# A minibinder for the KH-like domain of Der

A tyrosine on one target strand, met by an aspartate and a cluster of phenylalanines from the binder, is the landmark of this site on the KH-like domain of the GTPase Der from Sulfurimonas denitrificans. All structures and changes in binding here come from computation, not measurement.

Target sequence: QHIKTSELNVVLEKALRRHQLPSMRGQIIRIYYATQYETRPPKIAIVMNKPRGLHFTYRRYLTNKLREAFSFSGTPVLFKAKKRG

Starting 68-residue binder: GGEEEEEETAESRAIAANAAKADMEVLRSEGGSEEDEERMSSVIEVFEKMSPVTRRLFFRALDEIAAQ

Here is the predicted structure of the unmutated complex.
Amino acid sequence: QHIKTSELNVVLEKALRRHQLPSMRGQIIRIYYATQYETRPPKIAIVMNKPRGLHFTYRRYLTNKLREAFSFSGTPVLFKAKKRG
Amino acid sequence: GGEEEEEETAESRAIAANAAKADMEVLRSEGGSEEDEERMSSVIEVFEKMSPVTRRLFFRALDEIAAQ
């Protein structure tokens, strides 16, 4: 199963609005977008400025929101990207 | 310019396709190389400058590559 990136990002935006990621070391954690880049197994990347800020508890929260919004089996693999000069 | 933000052009399709290809290569790689980090930073910089139309094309291009 492949989740359309546009739909994935709508769900992600709502999830972030409801429960924001806290700042890390005084820096705001910014998520730019998410996309499913693999289908077997399903792997979802969350492209963000500080990947270490996507801690275990928040990843579980996002997984629950994705399961609530989409039907999928298997565990998403979150790939974080760093944007720092 | 709101009207250009709502129109699909050959330029916006090319920008979206190139960014999607570059992004997918990084996302599917093991990562950790200096080149991969530079590529991701470049994609993010381009993404932040994209119009809404170009972003939609970018997401569509990502989905097309992922489905292959």

That tyrosine is target Tyr33. Binder helix 1 and the following loop reach target Tyr37, helix 2 lies across target Tyr32, and helix 3 meets the target's N-terminal segment. Each candidate mutates the template, the best binder so far.

## The N-terminal segment

The first candidate combines R28Q, M40R and D63E, and is disfavored by the calculation. Binder Asp63 hydrogen-bonds to target His2 and Thr5. The longer glutamate keeps the bond to the Thr5 backbone but loses those to the side chains. Binder Gln28 preserves a bond to the target Tyr37 backbone, while binder Arg40 gives up methionine's contact with target Ala81. The pose also shifts, so the cause may be shared.

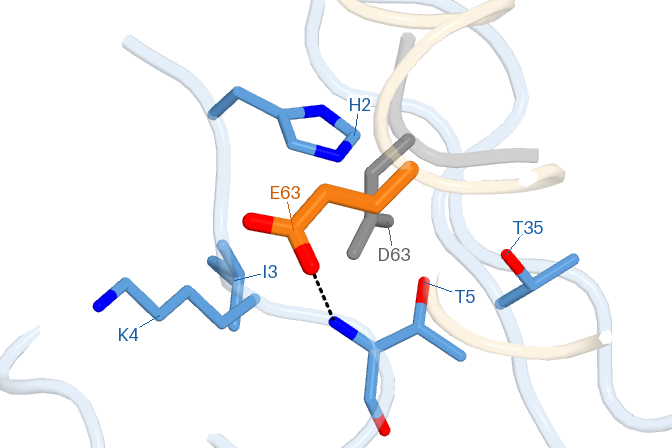
D63E, with the old side chain gray, the new one orange, and target residues including His2, Lys4 and Thr5 blue. Throughout, dashed lines are the polar contacts of just the one model drawn; the text follows the consensus of the predictions, so the two can differ.

I44M with D63N brings a large predicted loss. No reliable pose emerges to explain it. Asparagine removes a negative charge near target Lys4, and flexible methionine replaces an isoleucine seated against target Tyr32, Val47 and Lys83.

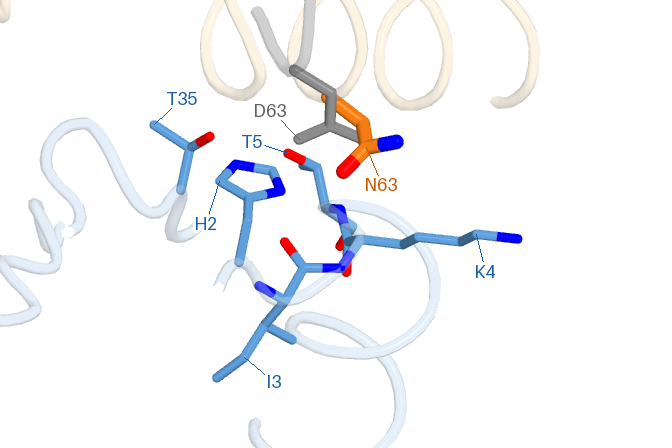
D63N beside target His2, Lys4 and Thr5.

With S41R and D63S, the modelled interaction gets much weaker, and the binder's placement is uncertain. Serine may be too short for aspartate's hydrogen bonds, and arginine adds positive charge where binder Ser41 grazes target Lys82, Lys83 and Arg84.

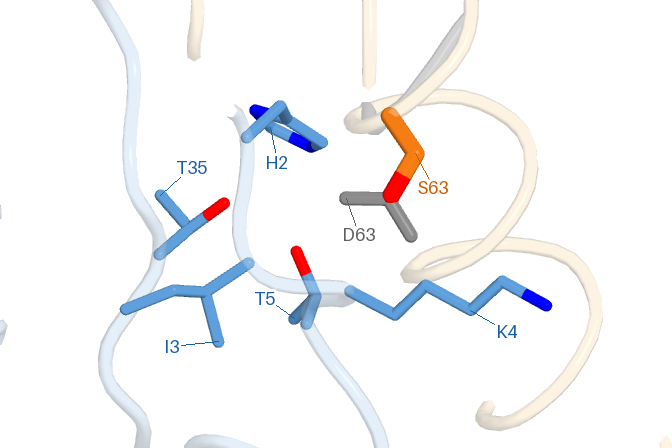
D63S, overlaid on the template's pose, near target His2, Lys4 and Thr5.

## The tyrosine face

M24I, S41N and I44V together are strongly disfavored by the calculation. Without a dependable pose, the new contacts are unknown. The mutations introduce branching beside target Tyr37, enlarge a polar residue near target Lys83 and shorten the side chain against target Tyr32.

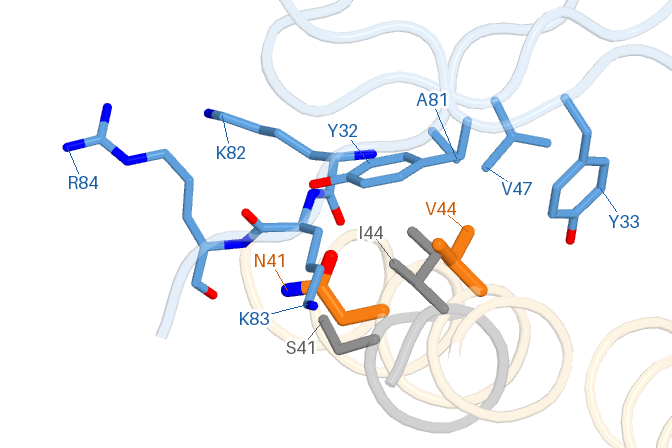
I44V and S41N, overlaid on the template's pose, near target Tyr32, Val47 and Lys83.

D23T, I44V and F59K leave predicted binding about level, and the template stays. Binder Thr23 lacks aspartate's hydrogen bond to target Tyr33, and binder Lys59 keeps target Thr5 but loses Asn9 and Tyr33. Binder Val44 still meets target Tyr32. New hydrogen bonds, from binder Ser41 to the target Lys83 backbone and binder Glu48 to target Tyr32, may compensate.

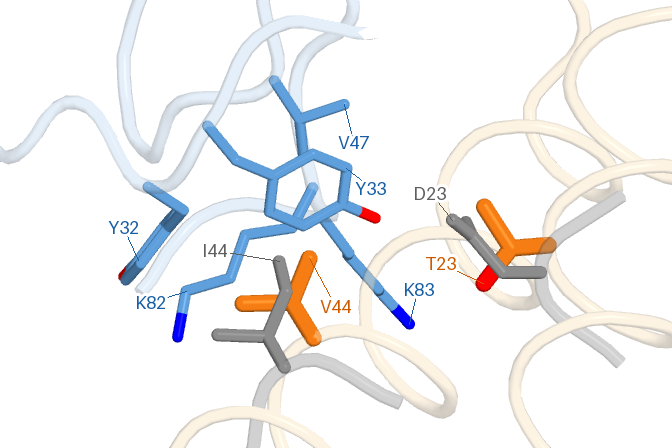
I44V and D23T with target Tyr32, Tyr33 and Lys82.

Pairing R28V with E48V produces a steep predicted loss and no trustworthy pose. Valine cannot reproduce the salt bridges from binder Glu48 to target Arg30 and Lys83, nor can its side chain bond to the target Tyr37 backbone in place of binder Arg28. Either change could be responsible.

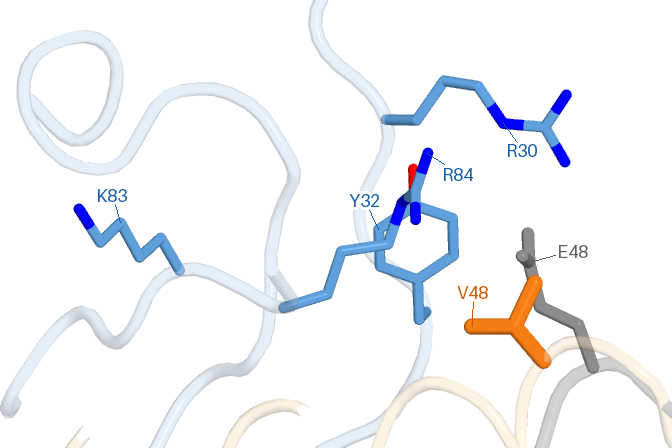
E48V among target Arg30, Tyr32 and Lys83.

The modelled interaction of the candidate carrying M24Y, L27V and M40Q gets weaker. Binder Tyr24 and Val27 still rest on target Tyr37, and binder Gln40 trades target Ala81 for a hydrogen bond to target Arg84. The cost may lie elsewhere: binder Arg28 loses its bond to the target backbone, and binder Asp63 its packing against target His2.

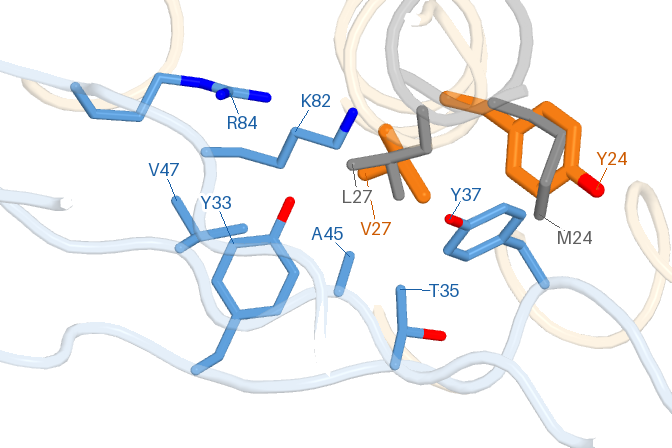
L27V and M24Y near target Thr35, Tyr37 and Ala45.

## The two ends of the target chain

V26M, L27I and D63K give a large predicted loss, with no credible pose. Binder Val26 has no lasting target contact, and isoleucine keeps binder position 27 hydrophobic. The charge reversal near target Lys4 is therefore a plausible cause, though it is not tested alone.

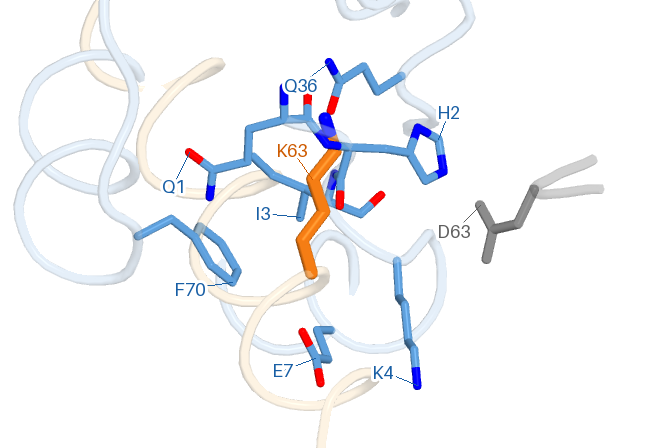
D63K, overlaid on the template's pose, near target His2, Lys4 and Glu7.

F58I plus D63Q is heavily disfavored by the calculation, which cannot place the binder reliably. Isoleucine removes an aromatic partner of target Tyr33, while glutamine, longer than aspartate and neutral, may fit poorly between target His2 and Thr5.

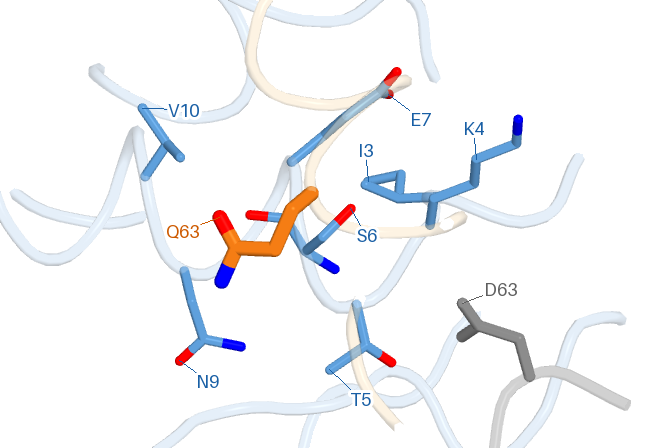
D63Q, overlaid on the template's pose, near target Lys4, Thr5 and Ser6.

D23T with S41D yields a predicted gain and becomes the template. Binder Thr23 keeps the hydrogen bond to target Tyr33 this time and also leans against it. Binder Asp41 turns serine's glancing contact into packing with target Lys82 and Lys83, plus a bond to the latter's backbone. An acid plausibly suits this basic stretch, but the mutations' contributions cannot be separated.

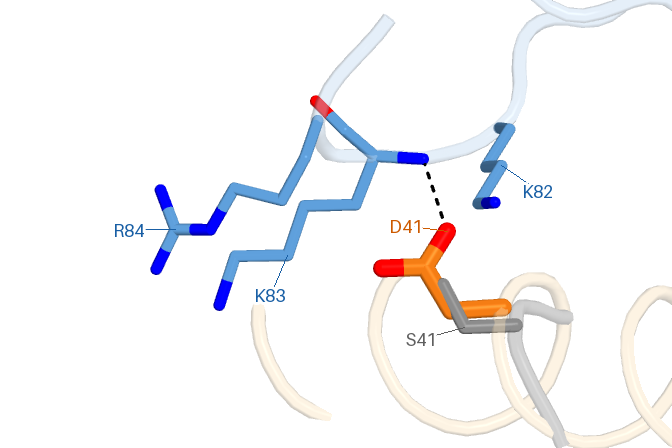
S41D beside target Lys82, Lys83 and Arg84.

When D41E, F47Y and D63Y are added, the modelled interaction gets far weaker and the pose is unresolved. Glutamate lengthens the new acid, binder Tyr47 adds a hydroxyl near target Tyr32 and Tyr33, and a bulky ring replaces binder Asp63. Any of these might disturb the fit.

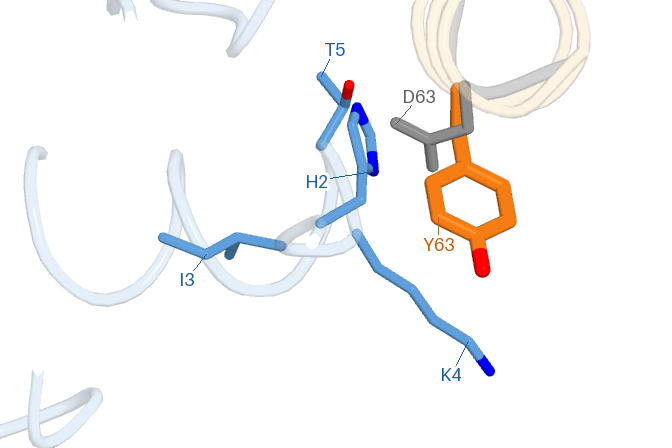
D63Y with target His2, Lys4 and Thr5.

The combination of I44V, F59Y and A67L is favored by the calculation and carried forward. Binder Val44 retains target Tyr32 and Lys82 but releases Val47. Binder Tyr59 covers target Thr5, Ser6, Asn9 and Tyr33, as phenylalanine does in the template. Binder Leu67 reaches target His2, where alanine has no steady contact, and this added packing may contribute.

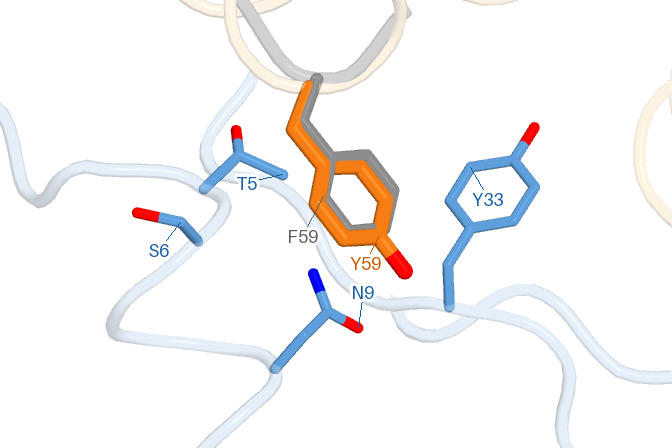
F59Y against target Thr5, Ser6, Asn9 and Tyr33.

## The binder loop and helix 2

With V26A and L27P, the modelled interaction gets stronger, and both join the template. Local contacts do not explain this. Binder position 26 stays clear of the target, and proline only brushes target Lys80, whereas leucine lies against target Tyr37, Ala45 and Lys80. Binder Arg28 also loses its bond to the target backbone. Proline may instead reshape the loop, since the binder Thr23 backbone now bonds to target Lys82 and binder Met40 meets target Arg84, although binder Arg39 approaches the like charge of target Lys82.

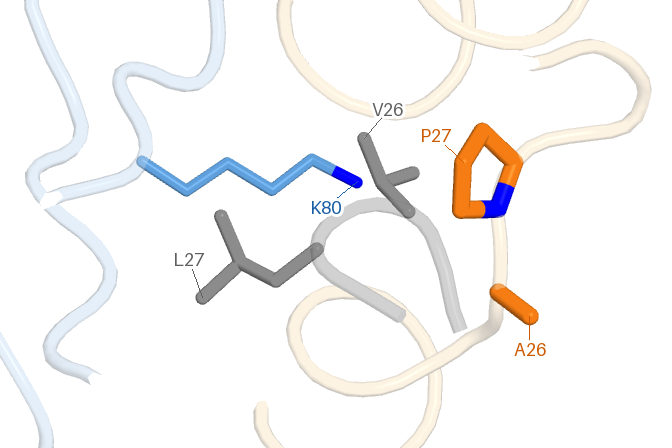
L27P and V26A near target Lys80, with the old binder overlaid on the new pose.

E48R and F58I together cause a large predicted loss, leaving no reliable pose. Arginine would turn the salt bridge with target Arg30 into repulsion, and isoleucine again takes a ring away from target Tyr33. Both could matter.

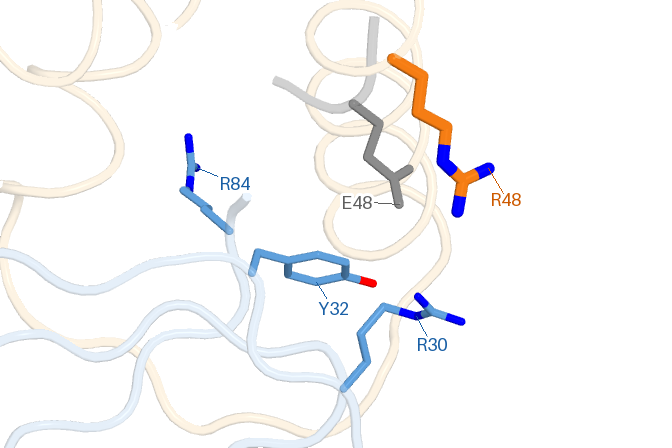
E48R beside target Arg30, Tyr32 and Arg84.

The candidate with P27L, R39K and V46L is disfavored by the calculation. Binder Leu27 regains target Tyr37, Ala45 and Lys80, and binder Lys39 and Leu46 make no steady contact. Binder Thr23 loses its bond to target Lys82, binder Met40 leaves target Arg84, and binder Asp41 switches from the backbone of target Gly85 to that of Lys83. Restored loop packing and relief of the like-charge pair apparently fail to offset this rearrangement.

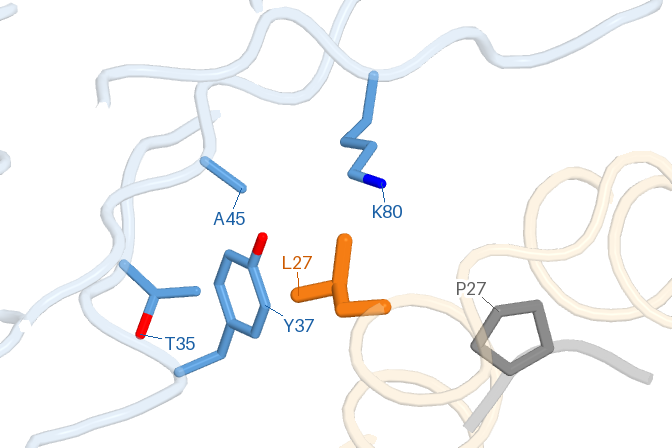
P27L near target Tyr37, Ala45 and Lys80, with the old binder overlaid on the new pose.

P27L with T54L registers a predicted loss. Binder position 54 has no steady target contact either way. Binder Leu27 returns to target Tyr37 and Ala45, and binder Arg28 recovers its hydrogen bond, but the bond from binder Thr23 to target Lys82 again disappears. The repeated pattern suggests that proline helps through the overall pose, although neither reversion is made alone.

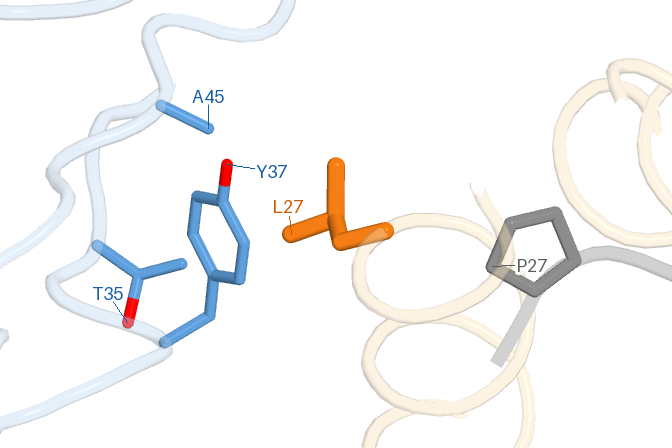
P27L near target Thr35, Tyr37 and Ala45, with the old binder overlaid on the new pose.

## The whole interface

The best design carries D23T, V26A, L27P, S41D, I44V, F59Y and A67L. It shows a large predicted gain over the start, with a confidently modelled interface.

Final sequence: GGEEEEEETAESRAIAANAAKATMEAPRSEGGSEEDEERMDSVVEVFEKMSPVTRRLFYRALDEIALQ

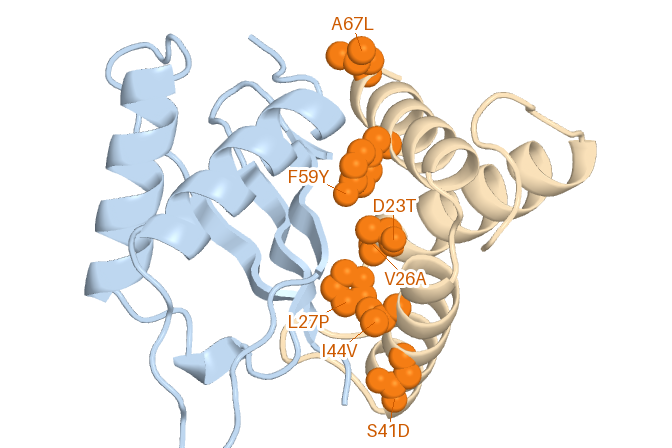
The final complex, with the target pale blue, the binder pale orange and side chains that differ from the start as orange spheres.

The predictions favor a hydrophobic center flanked by acids. Aromatic binder Phe47 and Phe58 meet target Tyr33, where binder Thr23 supplies both packing and a hydrogen bond. Nonpolar binder Met24, Met40, Val44 and Leu62 cover target Tyr37, Val47, Tyr32 and Thr35, respectively. At the target's N-terminal end, the favored binder has a short acid at 63, a ring at 59 and a leucine at 67. On the basic side, it keeps Glu48 for target Arg30 and places Asp41 beside target Arg84 and Gly85. In the binder loop, proline at 27 alongside alanine at 26 appears preferable to leucine's fuller packing.

The calculations argue against replacing binder Asp63, Glu48 or Phe58. Every candidate that does so shows a predicted loss, even with glutamate or asparagine at 63, though each also carries other mutations.